Tuning a minibinder against a Streptomyces endopeptidase inhibitor

The target is a cysteine/serine endopeptidase inhibitor from Streptomyces xanthochromogenes.

Target sequence: MRLARWSGVLTAAVVGLAFGSGTAHADIPIGQPMSGKATYYNDKGYGACGTLIDASSQDLVAVSPAWWTTANPNNDPLCKGISIQVTYQGKTIRIPVRDKCLSCDSTHIDLSQTAFRKFAPLDVGVINGITWKFVK

Starting binder, 77 residues: MELSEEQIEKILKILKKEYEKEEYFRSPGGDEYVKFQIRKLIRRALGNYDPPDEEEEKELEELIERIFNRFKELVNQ

Modelled complex:
């Protein structure tokens, strides 16, 4: 028997990590920590959840399109009481999800200016090495 | 203020991908939402540009409108 020519090695390595590619996110991974970067914005307008937001004066966050599952984002589960818990340099803050960040990869969060300022001065621009998770 | 053609193409690609996914992005009632997202994309492309006065704010709004119109032409083809 030819021992399935290769299948044992490639199958184990490849199959175990296929979850990230083309899989729709049916559930928000509540409590699962992620590592990424934070940017900020300060725009005012109607965000993805369909409410008027002001990122210059309200603590809120925009998250990657990868986490949004509903064709009308106003009705998305992310808009129904979901926050993120962000930790940086020993400081932890809970921030409600209100918007979608079209330019963000899955672990990149776009904080409102007020939320960002609680972690670093605005002229920093980008905070690397944050840990965050979705919370209810 | 000016974006390079490469920056504009990147913004249009992001918008087109979202257009395929979201019904709200495709509806006429979603125009204000799309323009809000364009504003954020422009400002990010310019290094988190914050218009210092009313004239620069007007220039940003005009650029938003140009990109929005270009996006509508792209998806109506």
């Amino acid at each position: 028997m030819r021992l399935a020519r290769w299948s044992g090695v490639l199958t184990a390595a490849v199959v175990g990590l296929a979850f990230g590619s083309g899989t729709a996110h049916a559930d928000i991974p509540i409590g699962q920590p992620m590592s990424g970067k934070a940017t900020y914005y300060n725009d005012k307008g109607y965000g993805a959840c369909g409410t008027l937001i002001d990122a210059s004066s309200q603590d809120l966050v925009a998250v990657s399109p990868a986490w949004w599952t509903t064709a009308n984002p106003n009705n998305d589960p992310l808009c129904k009481g979901i926050s993120i818990q962000v930790t940086y340099q020993g400081k932890t803050i809970r921030i409600p999800v209100r918007d979608k960040c079209l330019s963000c990869d899955s672990t990149h969060i776009d904080l409102s200016q007020t939320a960002f300022r609680k972690f670093a001065p605005l002229d920093v621009g980008v905070i690397n090495g944050i840990t965050w998770k979705f919370v209810k | 203020m000016e974006l390079s053609e490469e920056q504009i193409e990147k913004i249009l690609k992001i918008l087109k991908k979202e257009y395929e996914k979201e019904e709200y992005f495709r509806s006429p009632g979603g125009d204000e939402y799309v323009k809000f997202q364009i504003r954020k994309l422009i400002r990010r492309a310019l290094g988190n540009y914050d218009p210092p006065d009313e004239e620069e704010e007007k220039e940003l709004e005009e650029l938003i409108e140009r990109i929005f119109n270009r996006f509508k032409e792209l998806v109506n083809q």

Every structure and binding outcome here is a computational prediction, not a measurement.

Trial 1 makes two substitutions in the binder's first helix: leucine 15 to glutamate and glutamate 18 to arginine. Leu15 only grazes target Leu102, while Glu18 rests against it and forms a salt bridge with target Lys100. Basically, the pair pushes predicted binding sharply downward. Arg18 still reaches Leu102 but loses the bridge. A positive charge near Lys100 may be to blame, though Glu15 could contribute. The starting design remains the parent, the best design so far, which only an improvement replaces.

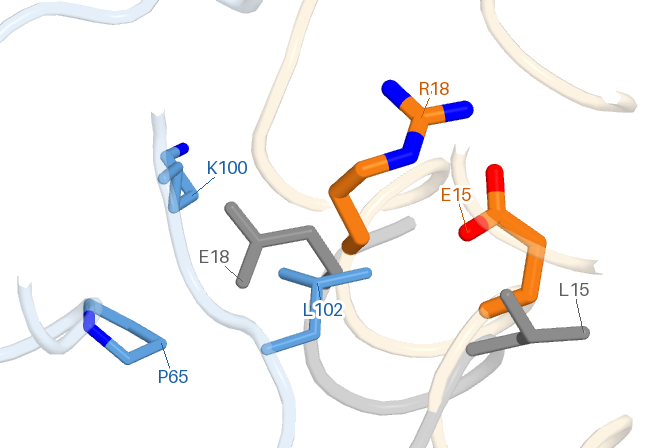
Leucine 15 to glutamate and glutamate 18 to arginine near target Pro65, Lys100 and Leu102, with old side chains gray, new ones orange and target residues blue. In every panel, a dashed line is a polar contact in that particular model; the text follows the consensus of the predictions, so the two can differ.

Trial 2 changes arginine 44 to alanine in the second helix. Arg44 hydrogen bonds to the backbone of target Tyr40 and pairs with target Asp110. Here's what the substitution does: it lowers predicted affinity. Ala44 merely brushes target Ser103. Binder Asn48 picks up a bond to the Tyr40 backbone, apparently too little compensation in this parent.

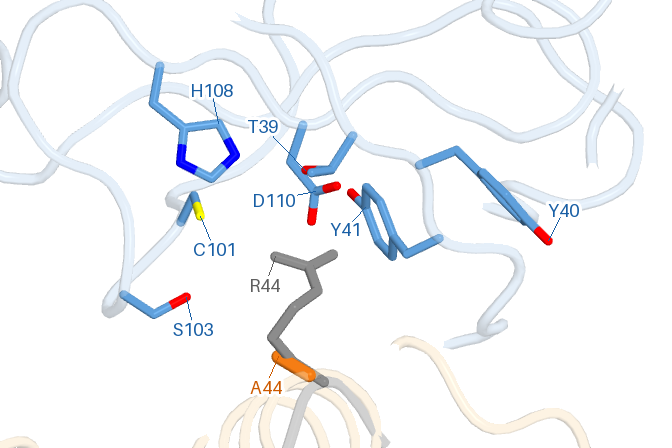
Arginine 44 to alanine, with target Tyr40, Ser103 and Asp110.

Trial 3 revisits that link to target Tyr40 and Asp110, changing arginine 44 to tyrosine. Applied to this binder, it yields a looser predicted complex. The ring makes only glancing contact with target Ser103, suggesting that bulk does not replace arginine's polar bonds.

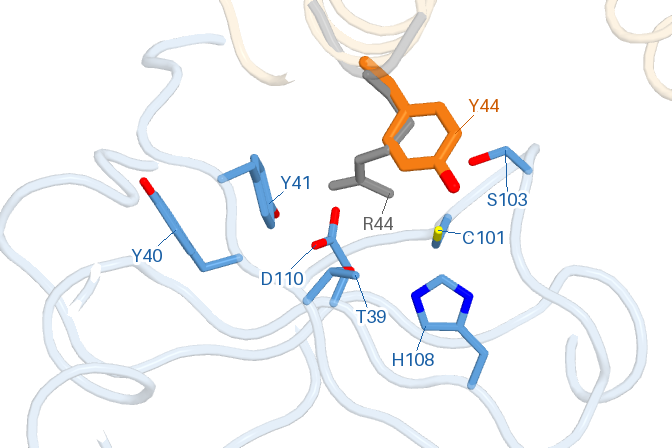
Arginine 44 to tyrosine, with target Tyr40, Ser103 and Asp110.

Trial 4 changes glutamate 18 to glutamine, neutralizing a salt bridge partner of target Lys100. Its predicted status is affinity roughly retained, and the parent stays. Gln18 hydrogen bonds to Lys100 and still lies against target Leu102, so a neutral polar partner seems sufficient here.

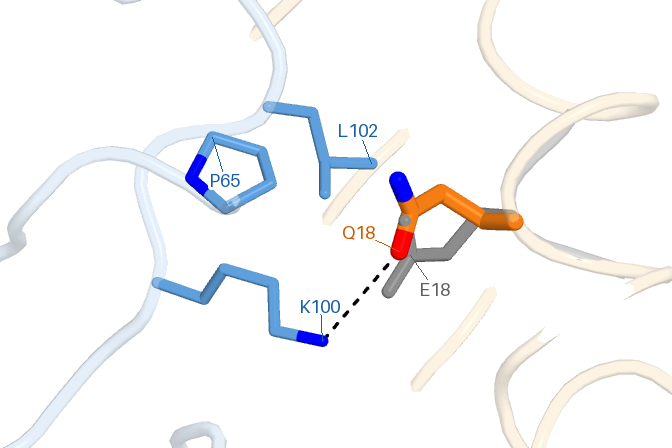
Glutamate 18 to glutamine, with target Pro65, Lys100 and Leu102.

Trial 5 combines glutamate 22 to glutamine, in the loop between the helices, with phenylalanine 36 to leucine, in the second helix. Glu22 touches target Pro73 and pairs with Lys100, while Phe36 covers target Asp43 through Gly47 and Ile53. The predicted binding outlook is negative. Gln22 trades its contacts for target Ala71, and Leu36 reaches only Gly45 and Ile53. Either the lost charge or the lost ring, whose flat face suits a glycine-rich surface, could explain it.

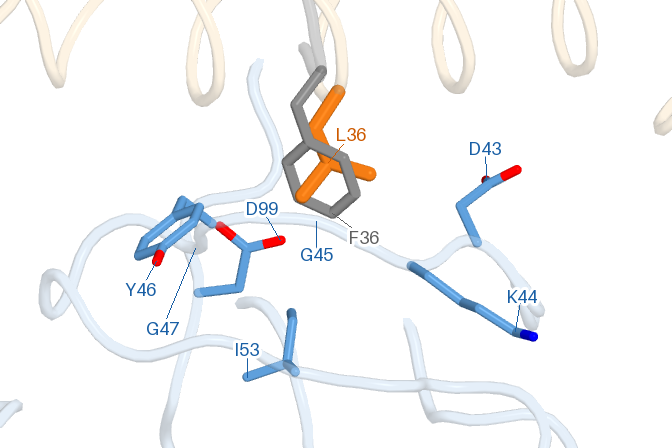
Phenylalanine 36 to leucine, with target Asp43 through Gly47 and Ile53.

Trial 6 changes glutamate 23 to arginine in the loop and lysine 40 to glutamate in the second helix. Glu23 shares a backbone hydrogen bond with target Ala71. Lys40 lies along target Tyr41 and Asp43, pairs with Asp99 and bonds to the Lys100 backbone. The result is predicted to be a far poorer binder than the parent. Arg23 keeps the backbone bond, but Glu40 sits near the like charge of target Asp110, and binder Arg43 and Arg44 lose hydrogen bonds. Repulsion in this acidic patch is a plausible cause, though neither substitution is tested alone.

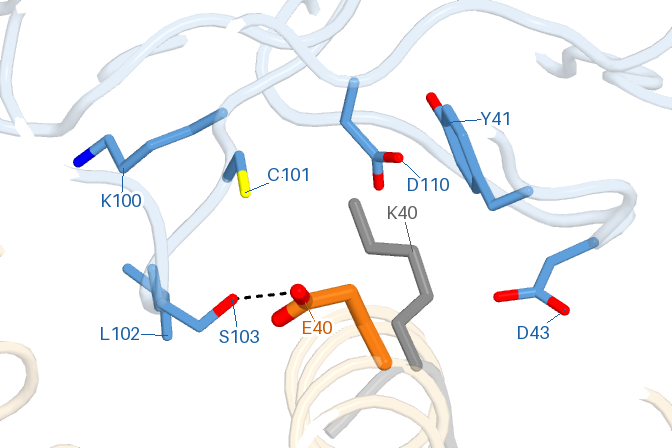
Lysine 40 to glutamate, with target Tyr41, Asp43, Lys100 and Asp110.

Trial 7 changes lysine 21 to glutamate and lysine 40 to arginine. Lys21, in the first helix, skims target Pro65 and Ala71, and Lys40 bridges to target Asp99. Basically, these push modelled binding downward. Arg40 keeps lysine's contacts and adds a salt bridge to target Asp110, while Glu21 has no lasting contact and binder Asp50 loses its bond to target Asn42. Whichever substitution is responsible, an extra salt bridge does not guarantee a gain.

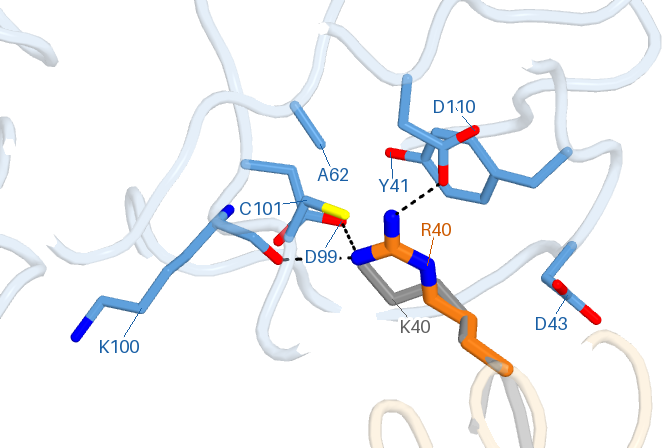
Lysine 40 to arginine, with target Tyr41, Asp43, Asp99 and Asp110.

Trial 8 changes leucine 15 to isoleucine, at the fringe of target Leu102. Here's what that does in the prediction: it lowers affinity. Ile15 grazes Leu102 as before, binder Leu41 loses its packing there, and binder Tyr24 gains a backbone bond to target Ala71. The contacts offer no clear explanation, although a side chain branching close to the backbone might shift how the helices sit.

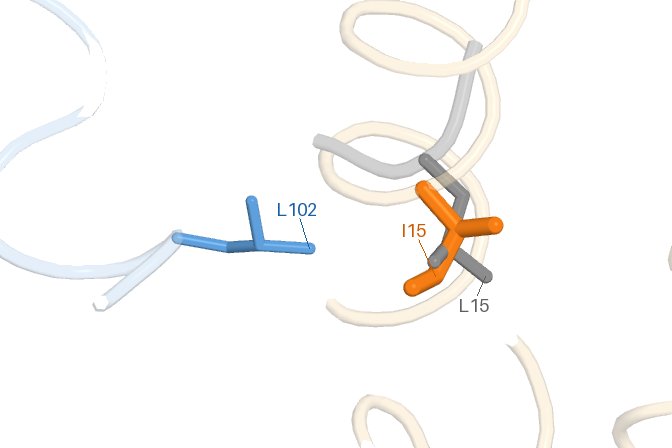
Leucine 15 to isoleucine, with target Leu102.

Trial 9 changes glutamate 22 to alanine and leucine 41 to lysine. Glu22 meets target Pro73 and Lys100, and Leu41, in the second helix, presses against target Leu102 and Ser103. Applied together, they yield a much looser predicted binder. Both new residues hardly reach the target, and binder Gln37 loses its bond to target Asp99. Removing a salt bridge and putting a charge beside a greasy leucine may both cost something.

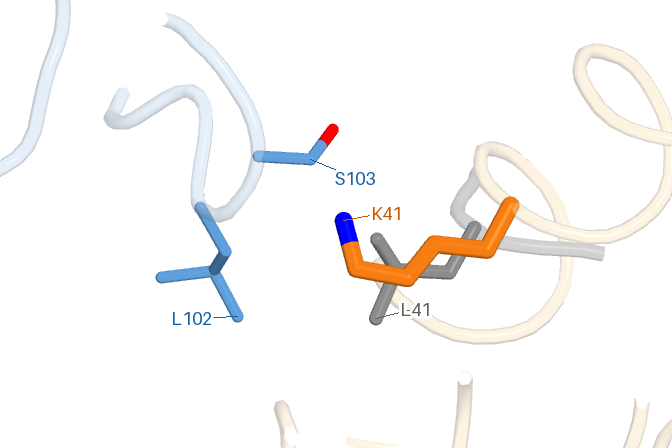
Leucine 41 to lysine, with target Leu102 and Ser103.

Trial 10 changes arginine 43 to lysine in the second helix. Binder Arg43 hydrogen bonds to target Asn42 and forms a salt bridge with target Asp43. The predicted status is affinity improved over the parent, so Lys43 is carried forward. It keeps the same interactions, while binder Glu18 gains contact with target Pro65 and binder Asn48 with target Tyr40. The slimmer cation may let the interface settle better, though its own contacts don't show why.

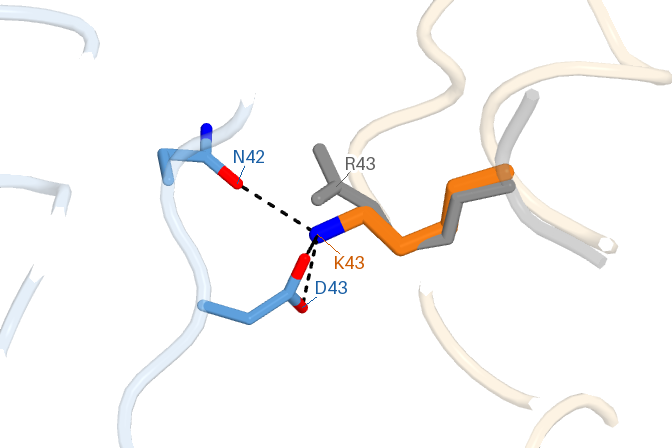
Arginine 43 to lysine, with target Asn42 and Asp43.

Trial 11 changes glutamate 22 to aspartate and tyrosine 24 to phenylalanine, both in the loop. Glu22 engages target Pro73 and Lys100, while Tyr24 lies on target Pro73 and Asn74 and hydrogen bonds to the latter. The computed binding outlook is positive, and both join the parent. Asp22 preserves glutamate's contacts, Phe24 gives up the hydrogen bond but adds target Asn72, and binder Glu18 leaves target Pro65. A shorter acid and a less polar ring may fit this target loop more snugly, but the credit cannot be divided.

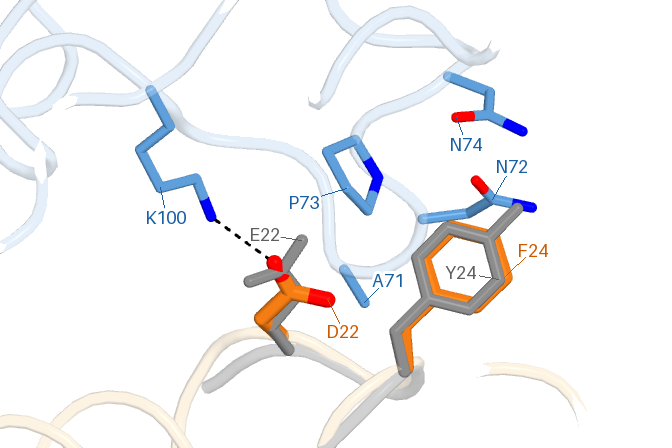
Glutamate 22 to aspartate and tyrosine 24 to phenylalanine, with target Asn72, Pro73, Asn74 and Lys100.

Trial 12 changes asparagine 48 to serine, in the loop after the second helix, where Asn48 leans on target Tyr40. This binder is predicted to be on par with the parent, which stays. Ser48 makes no consistent contact, but binder Tyr49 now meets target Tyr40 and Asn42 as binder Asp50 releases Asn42. The neighbor seems to make up the difference.

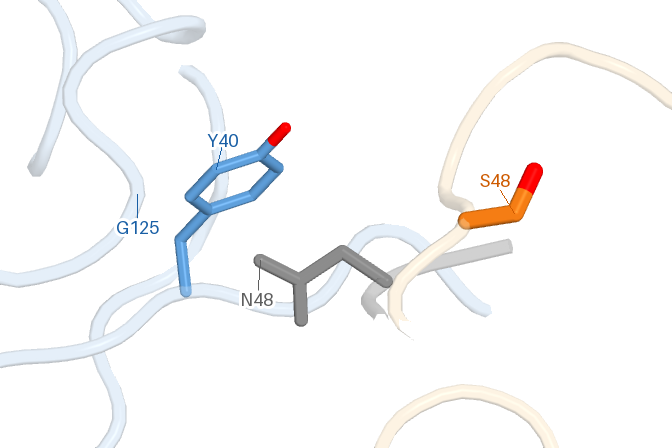
Asparagine 48 to serine, with target Tyr40 and Gly125.

Trial 13 changes tyrosine 33 to tryptophan in the second helix, where Tyr33 sits on target Gly47 and Ala48. Basically, it pushes expected binding downward. Trp33 keeps those contacts and adds target Lys100, but binder Phe36 loses target Tyr46. The larger ring may crowd its surroundings.

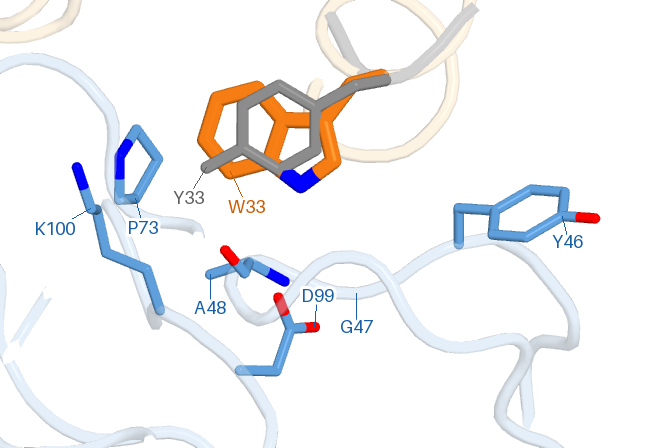
Tyrosine 33 to tryptophan, with target Tyr46, Gly47, Ala48 and Lys100.

Trial 14 changes aspartate 22 to asparagine and phenylalanine 25 to tyrosine. Asp22 pairs with target Lys100, and Phe25, also in the loop, rests on target Leu102. Here's what the two do: they lower predicted affinity. Asn22 keeps target Pro73 but loses the salt bridge, Tyr25 scarcely meets Leu102, and binder Asn48 leaves target Tyr40. Lost charge pairing, poorer hydrophobic contact or both could be responsible.

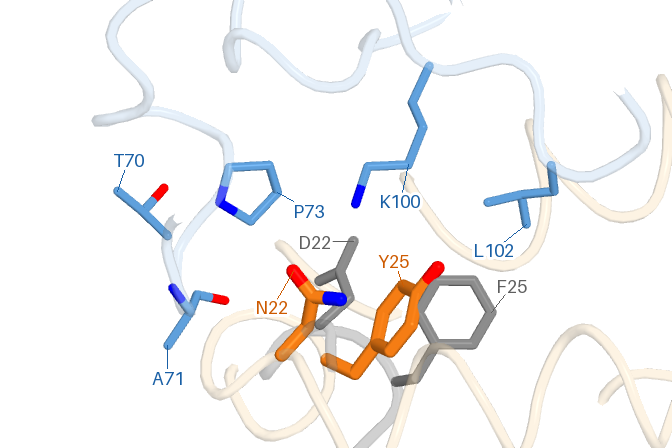
Aspartate 22 to asparagine and phenylalanine 25 to tyrosine, with target Pro73, Lys100 and Leu102.

Trial 15 repeats arginine 44 to alanine in the current parent, where Arg44 bonds to target Thr39 as well as Tyr40 and Asp110. Applied here, it yields a binder predicted to be about equivalent, and is not kept. Ala44 has no stable target contact, so the contacts don't explain why the earlier penalty disappears. A substitution's cost seems to depend on the rest of the binder.

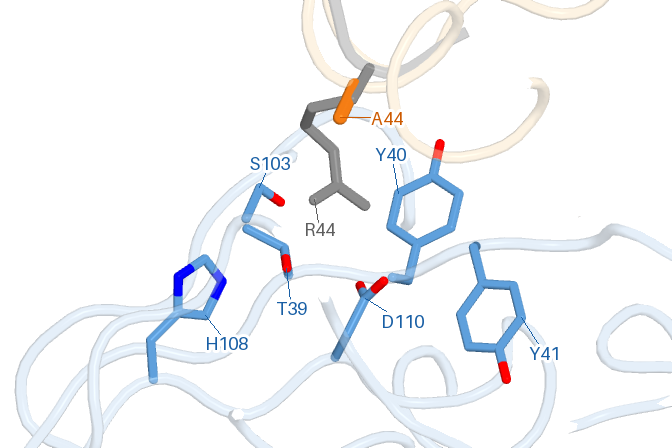
Arginine 44 to alanine, with target Thr39, Tyr40 and Asp110.

Trial 16 changes glutamate 18 to aspartate and aspartate 22 to tryptophan, altering both acids that pair with target Lys100. The predicted status is affinity greatly diminished. Asp18 keeps its bridge, but Trp22 lies along target Trp68 through Ala71, and binder Glu23 loses its bonds to target Ala71 and Asn72. The bulky ring may dislodge the loop, though the shortening at 18 could also matter.

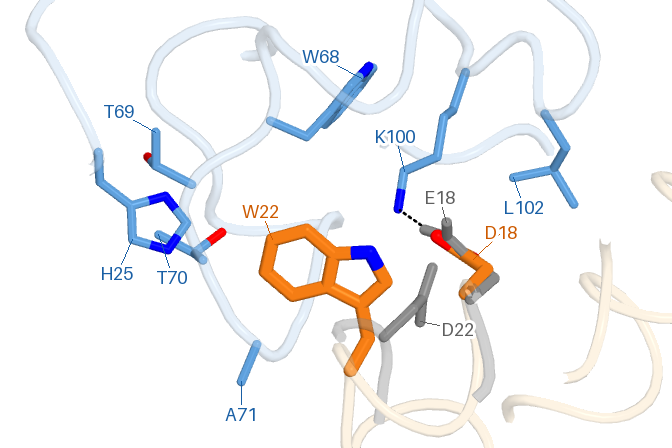
Glutamate 18 to aspartate and aspartate 22 to tryptophan, with target Trp68 through Ala71, Lys100 and Leu102.

Trial 17 changes only glutamate 18 to lysine, beside target Lys100 and Leu102. The modelled binding outlook is strongly negative. Lys18 touches target Pro65 and Leu102, but the salt bridge is gone and binder residues 23 to 25 all shed contacts. Since glutamine was tolerated in the earlier parent, repulsion from Lys100 is a likelier cause than the missing bridge alone.

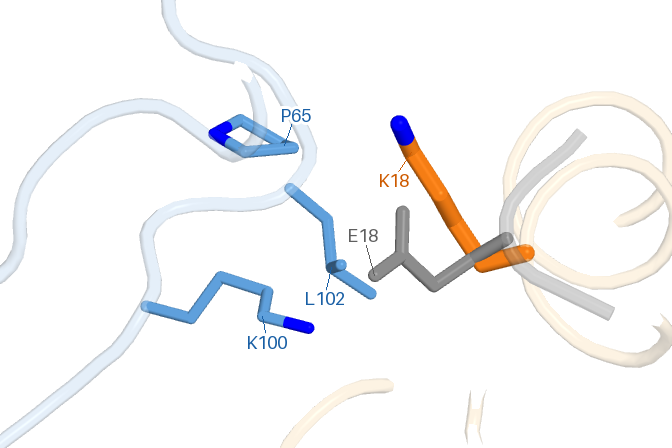
Glutamate 18 to lysine, with target Pro65, Lys100 and Leu102.

Trial 18 changes lysine 40 to tyrosine and arginine 44 to valine, replacing the partners of target Asp99 and Asp110. With both in place, the binder is predicted to be far poorer than the parent. Tyr40 hydrogen bonds to target Ser103 and Asp110, and Val44 just skims Ser103. Both salt bridges vanish, and neutral contacts probably serve this acidic patch less well.

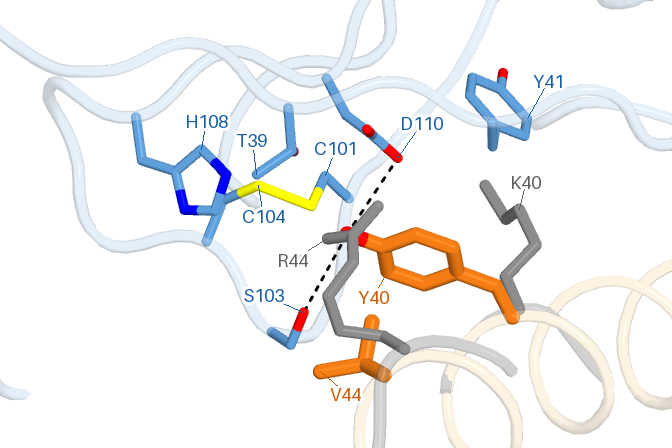
Lysine 40 to tyrosine and arginine 44 to valine, with target Tyr41, Ser103 and Asp110.

The best design comes from trial 11 and carries glutamate 22 to aspartate, tyrosine 24 to phenylalanine and arginine 43 to lysine. It is predicted to bind far better than the start, with a confidently modelled interface.

Final sequence: MELSEEQIEKILKILKKEYEKDEFFRSPGGDEYVKFQIRKLIKRALGNYDPPDEEEEKELEELIERIFNRFKELVNQ

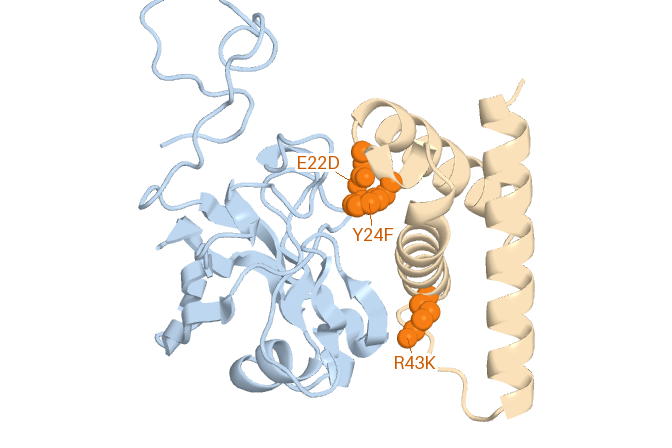
The final complex, with the target pale blue, the binder pale orange and side chains that differ from the start as orange spheres.

The predictions favor a binder that complements two charged regions. Facing target Lys100, they favor glutamate or glutamine at binder position 18 and an acid at 22, best as aspartate alongside Phe24. Facing target Asp43, Asp99 and Asp110, they favor a positive helix face with lysines at 40 and 43. Arg44 helps in the starting design but appears dispensable in the improved one, as does Asn48.

Around those charges, the favored binder lays Tyr33 and Phe36 across the target's glycine-rich stretch, gathers Ile14, Phe25 and Leu41 around target Leu102, and keeps leucine at 15, though several of these positions are never tested alone. The predictions argue against a positive charge at 18, tryptophan at 33 and isoleucine at 15. More tentatively, from paired substitutions, they disfavor an uncharged residue at 22, loss of the positive charge at 40 and a charge at 41.